# Editing an antibody against a RelE/ParE family toxin

The target is a RelE/ParE family toxin from a type II toxin-antitoxin system of Chitinophagaceae. The binder is an antibody Fv, with a heavy chain (HC) and a light chain (LC).

Target sequence: MALEVILKKRFLNKLTKTLAYLEKEWTHEVAVGFLQKIERRLDQLSKQPYLGAPSSKVKNIRAILITKHNKMYYKVMGKYIFILNMYDTRINPSKNPY

Starting design: VH: QVQLQESGAEVMKPGASVKISCKATGYDITAGIIEWVKQRPGHGLEWIGEIDPDDGDIYYNEKFKGKATFTADTSSNTAYMQLSSLTSEDSAVYYCARWTLRGAYWGQGTTLTVSS VL: DIELTQSPATLSVTPGDSVSLSCRASQSISINLHWYQQKSHESPRLLIKYAFQLISGIPSRFSGSGSGTDFTLSINSVETEDFGMYFCQQRFSLPYTFGGGTKLEIK

Computed backbone of the complex, before any changes:
């Protein structure tokens, strides 16, 4: 059975900023494509919750790539998957809390 | 299936307080944010604010600070909005809602009538 | 607060007509604009998220477009079940806000 996907506020805020950035600095089509990639990853995780790699920093948190430049961080809790945040893969690892 | 069930219609006198309930079924209320929306005839929809029942984080639209108070009871899977110091301007239909990236769920609405 | 201005206020059409409803934001909201339908005595129903993404179960005759400040909801070949109120909502910044609505009615 597919798990219920829950989007935490920090993820939604980061998504809003990322979409605004992509629309402004690239194209509308790039922003649309990014949102579609997120939708596919959420559907994938709902069916295969353990696809993401475990975080080395925080117990019970996993990461999965959205693009080569963005990771989505989540945890599995019962019948839910909580999407916690999103980070650029190129940031300094010491500044990534996950 | 996910549903939000609100309490029934209320008729209140000016100056009173009322507490509207929003019971979630089909999911644990701590799994998402509950939003509250006001609709008066001819005035469209006004977003009142939101509560995250998981950690109790709340945001009130400035227009409704001091008017609306949000709470949640995770043991009964129910969110509440209290409206205080009622006036005729508070007569409206009030909705609770849950917005997700994949869709939105709305309560059936609670009609509040404030009259003397 | 981000103000959303919908036009026209009322749109009278015959079933089978194609129509466009406008929503304009007081500042850029990127694609963070969402469309709702509300029929008489019913709760709002989300039709389109992020300006263009159709919600599962919504007929394909509905489509959305736009970004920044100017957004459009289009209905290709209106059906009798489509009459009612249409609202846009921005979720770009708090407080979230709705437009004043467009009433789609039978001519």
């Amino acid at each position: 059975m597919a798990l219920e996907v829950i989007l935490k506020k920090r993820f939604l805020n980061k998504l809003t900023k990322t979409l605004a950035y992509l629309e402004k600095e690239w194209t509308h089509e790039v922003a649309v494509g990014f949102l579609q990639k997120i939708e596919r990853r959420l559907d994938q995780l709902s069916k295969q919750p353990y696809l993401g790699a475990p975080s080395s920093k925080v117990k019970n948190i996993r990461a999965i790539l959205i693009t080569k430049h963005n990771k989505m961080y989540y945890k599995v809790m019962g019948k839910y998957i909580f999407i916690l945040n999103m980070y650029d893969t190129r940031i300094n690892p010491s500044k990534n809390p996950y | 299936q996910v549903q939000l069930q609100e309490s029934g219609a209320e008729v209140m006198k000016p100056g009173a307080s009322v507490k509207i309930s929003c019971k979630a079924t089909g999911y644990d209320i701590t799994a998402g944010i509950i939003e509250w929306v006001k609709q008066r005839p001819g005035h469209g929809l006004e977003w009142i604010g939101e509560i995250d029942p998981d950690d109790g984080d709340i945001y009130y639209n400035e227009k409704f600070k001091g008017k609306a108070t949000f709470t949640a009871d995770t043991s009964s899977n129910t969110a509440y909005m209290q409206l205080s110091s009622l006036t005729s301007e508070d007569s409206a239909v009030y909705y609770c809602a849950r917005w997700t990236l994949r869709g939105a769920y709305w309560g059936q609405g609670t009609t509040l009538t404030v009259s003397s | 607060d981000i103000e959303l201005t919908q036009s026209p206020a009322t749109l009278s059409v015959t079933p089978g007509d194609s129509v466009s409803l406008s929503c304009r934001a007081s500042q850029s909201i990127s694609i963070n604009l969402h469309w709702y339908q509300q029929k008489s005595h019913e709760s709002p129903r989300l039709l389109i998220k992020y300006a263009f993404q159709l919600i599962s179960g919504i007929p394909s005759r509905f489509s959305g477009s736009g970004s920044g400040t100017d957004f459009t909801l289009s209905i290709n070949s209106v059906e009798t079940e489509d009459f009612g109120m249409y609202f846009c909502q921005q979720r770009f910044s708090l407080p979230y806000t709705f437009g004043g609505g467009t009433k789609l009615e039978i001519k």

The site spans helical surface, including Lys9, Thr16, Leu19, Leu35 and Glu39, strand residues such as Glu4, Ile6, Tyr80 and Phe82, and the loop residue Lys8. Numbering is sequential along each chain, and residues without an HC or LC label belong to the target.

All structures and changes in binding described here are computed predictions, unconfirmed by measurement. Each step makes one edit to the reference, the best design so far, which is initially the starting design.

## Step 1: LC F92A

What happens when a phenylalanine in CDR-L3 shrinks to alanine? The result is a poorer predicted binder, and the reference stands. LC Phe92 rests against the target's Thr16 and Ala20, whereas the alanine variant cannot be placed reliably. A methyl group probably covers too little of this helical surface.

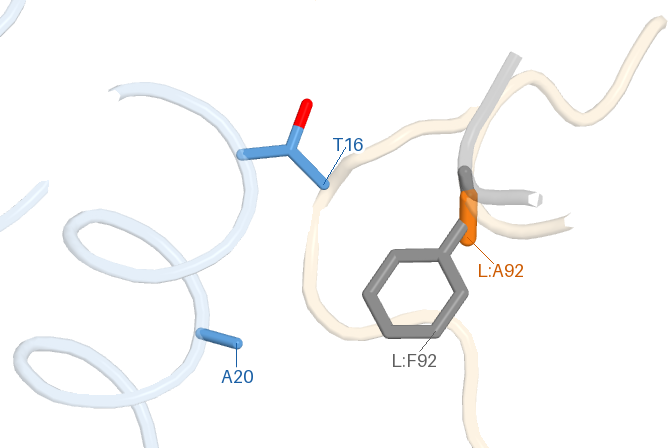
LC F92A beside Thr16 and Ala20, with the old side chain in gray, the new one in orange and target residues in blue. These views use one predicted model apiece and draw its polar contacts as dashes; the description keeps to bonds found in a majority of the models.

## Step 2: HC R98H

How does histidine compare with arginine at this CDR-H3 position? Predicted binding is about the same, so the reference is kept. HC Arg98 forms a salt bridge with the target's Glu4, while histidine makes no lasting contact. That bridge appears dispensable, at least with a polar replacement.

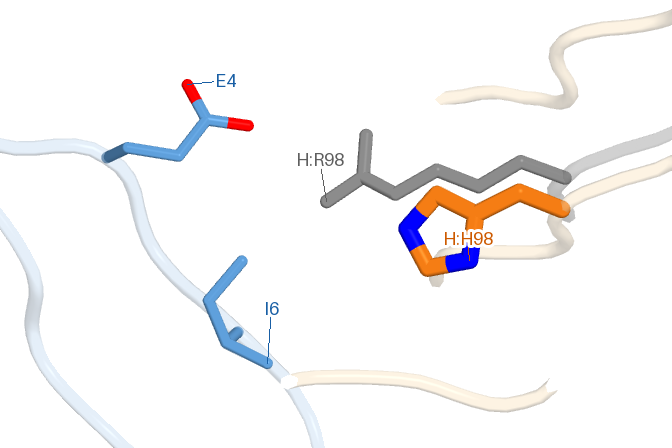
HC R98H with target Glu4 and Ile6.

## Step 3: LC L94I

What comes of exchanging a CDR-L3 leucine for its isomer? This design is a better predicted binder and becomes the reference. Both side chains only graze the target's Lys9, but nearby LC Tyr96 gains a hydrogen bond to that lysine. Isoleucine branches closer to the backbone and may subtly reposition the loop.

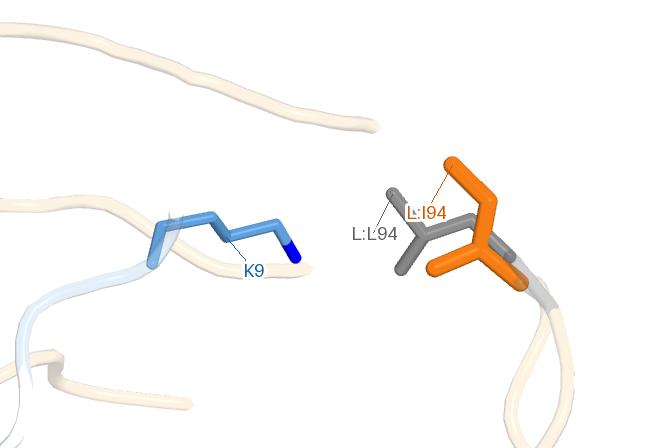
LC L94I near target Lys9.

## Step 4: HC R98L

What if the CDR-H3 arginine becomes leucine? The edit gives a much poorer predicted binder and is dropped. HC Arg98 pairs with the target's Glu4, but with leucine no dependable binding arrangement emerges. Histidine also loses that bridge, at little cost, so the trouble may be a branched, nonpolar side chain in a polar setting.

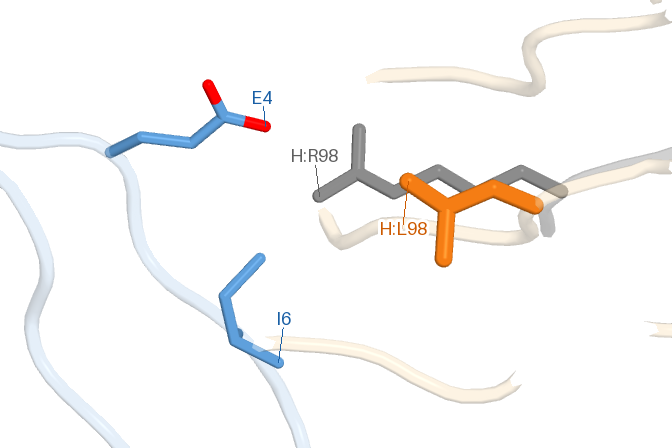
HC R98L with target Glu4 and Ile6.

## Step 5: HC T30R

How does the design respond to arginine replacing a CDR-H1 threonine? It is a much better predicted binder, and the edit joins LC L94I in the reference. Old and new residues alike have only marginal contact with the target's Phe82, so the contacts do not explain the gain.

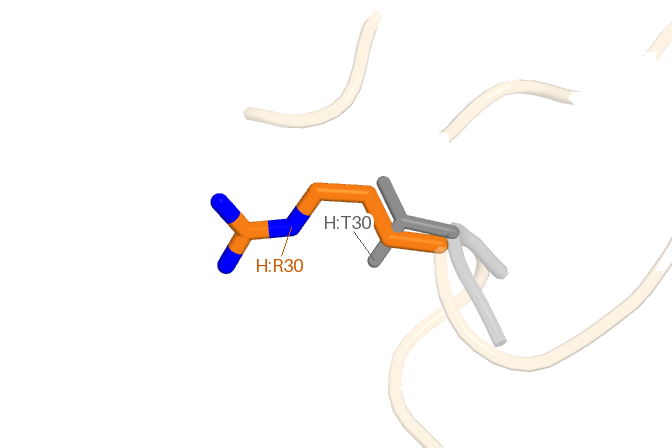
HC T30R, with no target residue close enough to be drawn.

## Step 6: HC W99R

What follows when a CDR-H3 tryptophan gives way to arginine? A better predicted binder results, and the edit is carried forward. Neither side chain keeps up a contact with the target. An effect on loop shape or overall charge is conceivable, but the interface offers no direct explanation.

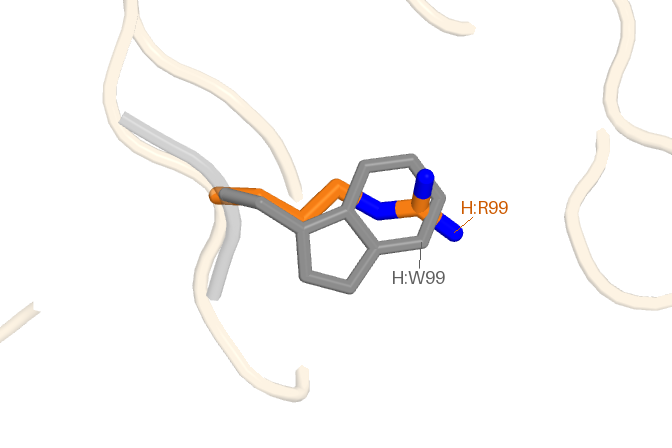
HC W99R, with no target residue near enough to show.

## Step 7: HC L101M

How does methionine fare in place of a CDR-H3 leucine? It makes neither a better nor a poorer predicted binder, and leucine stays. HC Leu101, initially against the target's Leu7 and Leu15, lies against Val5 and Leu42 in the current reference. Methionine reaches the same pair, suggesting that either hydrophobic shape suits this patch.

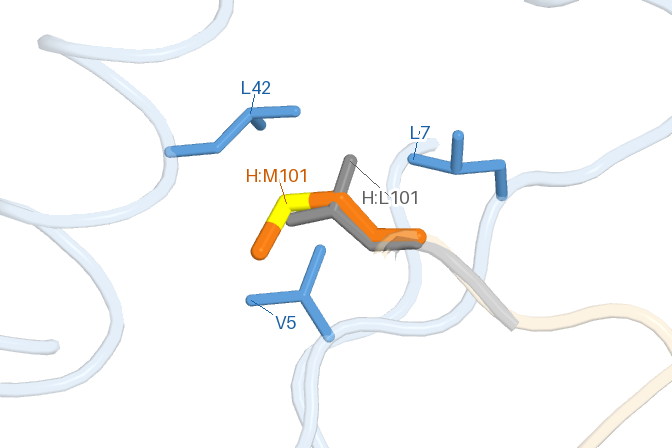
HC L101M among target Val5, Leu7 and Leu42.

## Step 8: HC D52N

What is the effect of turning a CDR-H2 aspartate into its amide? The variant is a much poorer predicted binder and is set aside. HC Asp52 forms a salt bridge with the target's Lys8, and with asparagine the model finds no convincing placement. The side chains are nearly the same size, which points to the lost charge.

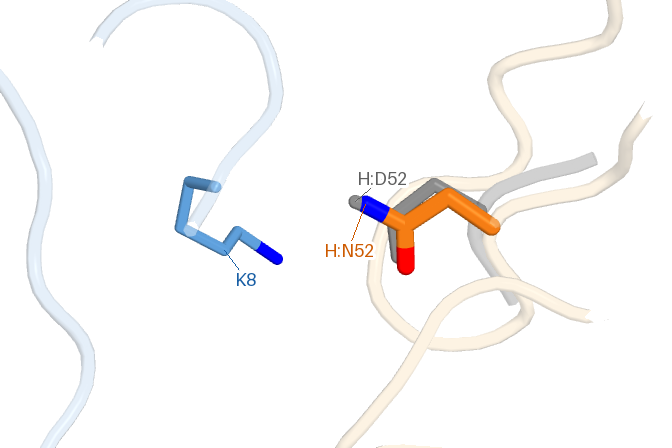
HC D52N beside target Lys8.

## Step 9: LC Q53R

What does arginine do in place of a CDR-L2 glutamine? Predicted binding hardly changes, and the reference holds. LC Gln53 touches the target's Leu35 and hydrogen bonds to Glu39. Arginine instead lies along Glu39 and forms a salt bridge with it, while LC Phe52 picks up Leu35. The bridge may add little because LC Lys49 already pairs with that glutamate.

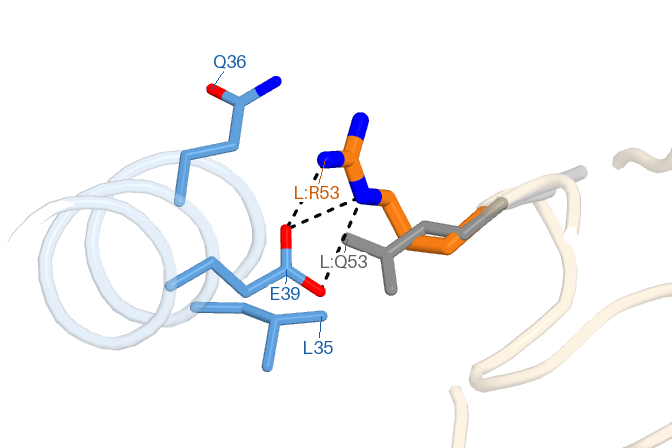
LC Q53R with target Leu35, Gln36 and Glu39.

## Step 10: HC R102L

And if another CDR-H3 arginine becomes leucine? The design is a comparable predicted binder, so arginine is retained. In the reference, HC Arg102 forms a salt bridge with the target's Asp43, whereas leucine finds no regular partner. Exposed ion pairs compete with water, which may be why this one seems to matter little.

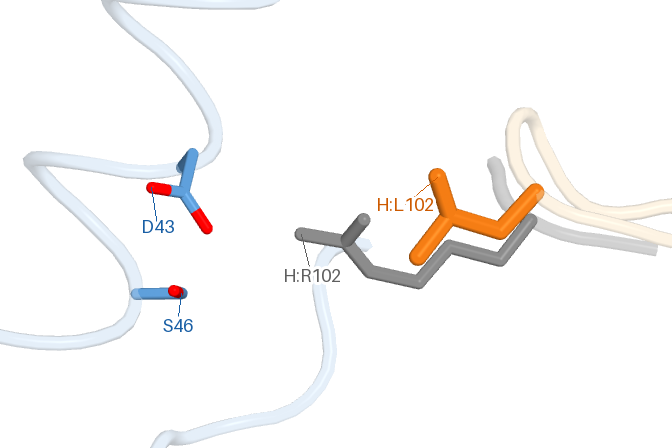
HC R102L near target Asp43 and Ser46.

## Step 11: LC I31L

How does leucine compare with isoleucine in CDR-L1? The two come out about level as predicted binders, leaving the reference unchanged. LC Ile31 sits against the target's Leu19. Leucine meets the target's Ala31, Val32 and Leu35 instead, and LC Phe52 also reaches Leu35. One set of hydrophobic contacts apparently substitutes for another.

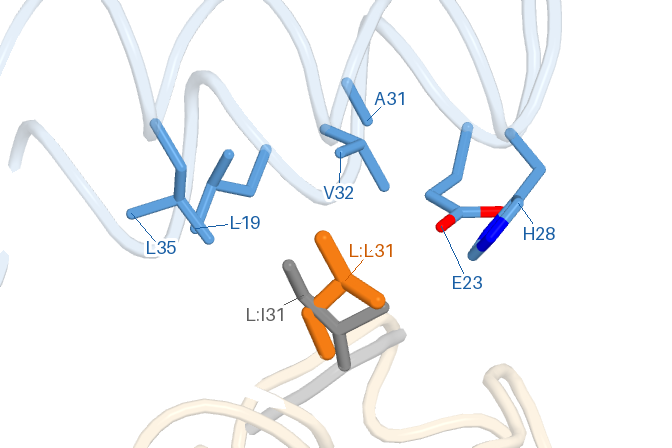
LC I31L with target residues including Leu19, Ala31, Val32 and Leu35.

## Step 12: LC N32S

What happens when a CDR-L1 asparagine shortens to serine? This is a similar predicted binder, and the edit is not adopted. LC Asn32 hydrogen bonds to the target's Thr16, which serine only just reaches. The bond seems to contribute little overall.

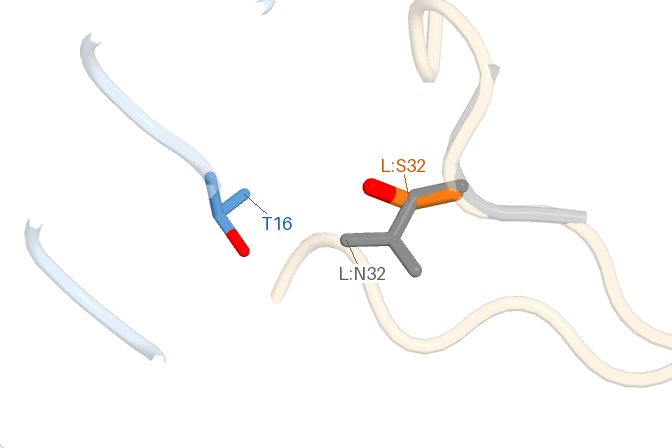
LC N32S beside target Thr16.

## Step 13: HC A31L

What comes of enlarging a CDR-H1 alanine to leucine? The outcome is a much poorer predicted binder, so alanine remains. HC Ala31 nestles against the target's Ile6 and Tyr80, but the leucine variant has no trustworthy fit. Although hydrophobic chemistry suits this strand surface, there is probably too little room for the larger group.

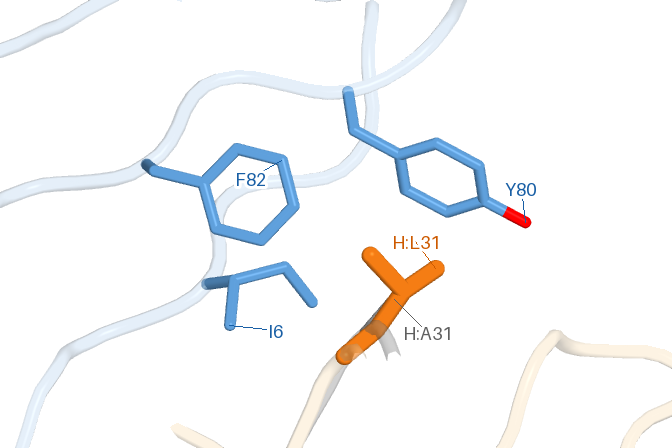
HC A31L with target Ile6, Tyr80 and Phe82.

## Step 14: HC G32F

How does the design respond when the neighboring glycine becomes phenylalanine? It is a much poorer predicted binder, and the edit is discarded. HC Gly32 only brushes the target's Ile6. Phenylalanine presses against Ile6, and HC Tyr27 gains contact with the target's Lys79. The added contact may come at the price of crowding the interface or distorting the loop.

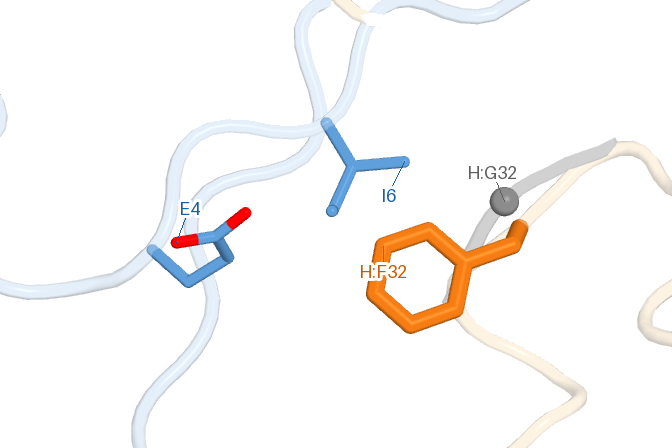
HC G32F near target Glu4 and Ile6.

## Step 15: HC R102S

What does serine do in place of this CDR-H3 arginine? Predicted binding is essentially unchanged, and so is the reference. The salt bridge from HC Arg102 to the target's Asp43 disappears, with no persistent contact replacing it. Together with the leucine result, this suggests a position that needs neither charge nor bulk.

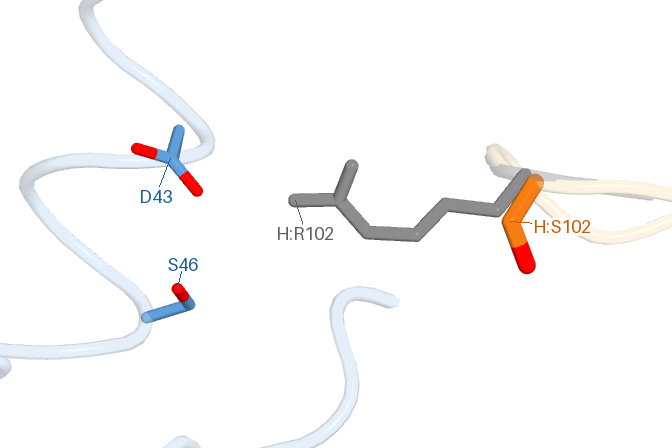
HC R102S near target Asp43 and Ser46.

## Step 16: HC D54W

What follows when a CDR-H2 aspartate is exchanged for tryptophan? The edit yields a much poorer predicted binder and is not kept. HC Asp54 forms a salt bridge with the target's Lys8, while tryptophan lies against Met77 and Phe82. The new hydrophobic contact apparently cannot make up for the lost ion pair.

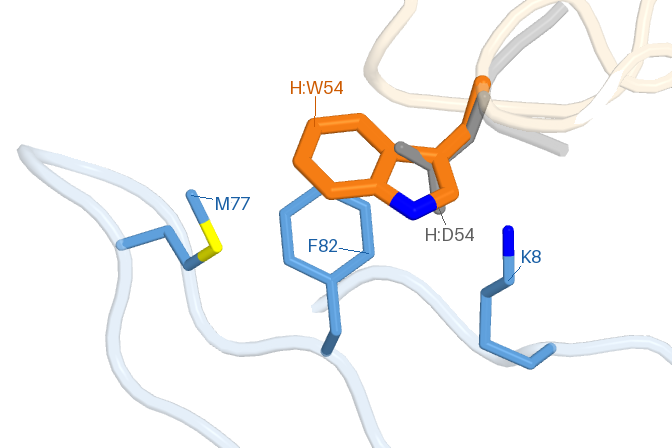
HC D54W with target Lys8, Met77 and Phe82.

## Step 17: HC D54N

How does asparagine fare at the same position? It makes a much poorer predicted binder, and the reference stands. The salt bridge from HC Asp54 to the target's Lys8 fades to a slight touch. Since both a bulky and a size-matched neutral residue do badly, negative charge is the likely requirement.

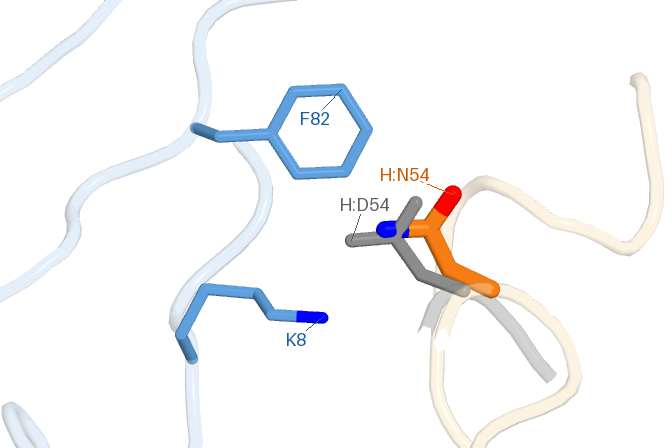
HC D54N with target Lys8 and Phe82.

## Step 18: LC Q53N

What if the CDR-L2 glutamine is shortened to asparagine? The variant is about as good a predicted binder as the reference, which is retained. LC Gln53 touches the target's Leu35 and hydrogen bonds to Glu39, whereas asparagine scarcely reaches either. As with arginine here, the exact contacts seem to matter little.

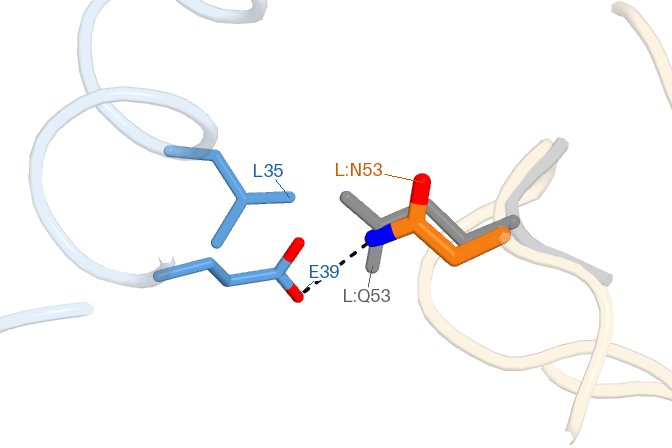
LC Q53N with target Leu35 and Glu39.

## The resulting design

The best design carries LC L94I, HC T30R and HC W99R. It is a much better predicted binder than the starting design, and its interface is modelled with confidence.

Final design: VH: QVQLQESGAEVMKPGASVKISCKATGYDIRAGIIEWVKQRPGHGLEWIGEIDPDDGDIYYNEKFKGKATFTADTSSNTAYMQLSSLTSEDSAVYYCARRTLRGAYWGQGTTLTVSS VL: DIELTQSPATLSVTPGDSVSLSCRASQSISINLHWYQQKSHESPRLLIKYAFQLISGIPSRFSGSGSGTDFTLSINSVETEDFGMYFCQQRFSIPYTFGGGTKLEIK

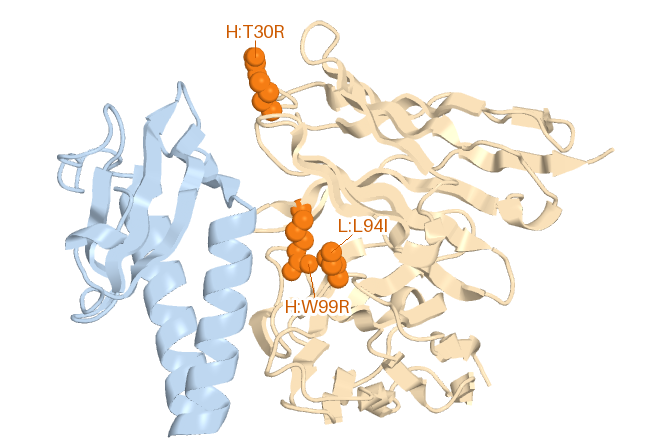
The whole final complex, with the target in pale blue, the binder in pale orange and the side chains that differ from the start as orange spheres.

## What this target wants

The predictions favor negative charge around the target's Lys8, supplied by HC Asp52 and HC Asp54. HC Asp55 joins them in the final model, while HC Glu50 and LC Tyr96 engage Lys9, though these positions are not themselves edited.

Near the target's Ile6, the predictions favor small residues at HC 31 and HC 32. Against the helix at Thr16 and Ala20, they prefer the broad ring of LC Phe92 to alanine. HC 98, facing Glu4, accepts arginine or histidine, and HC 101 and LC 31 accept either hydrophobic residue tried. LC 32, LC 53 and HC 102 tolerate the loss of their polar contacts.

The predicted gains come from LC Ile94, HC Arg30 and HC Arg99, none of which makes substantial contact with the target, so positions beside the interface deserve attention. The models argue against neutralizing the aspartates at HC 52 and HC 54, adding bulk at HC 31 or HC 32, trimming LC Phe92 to alanine, or placing leucine at HC 98.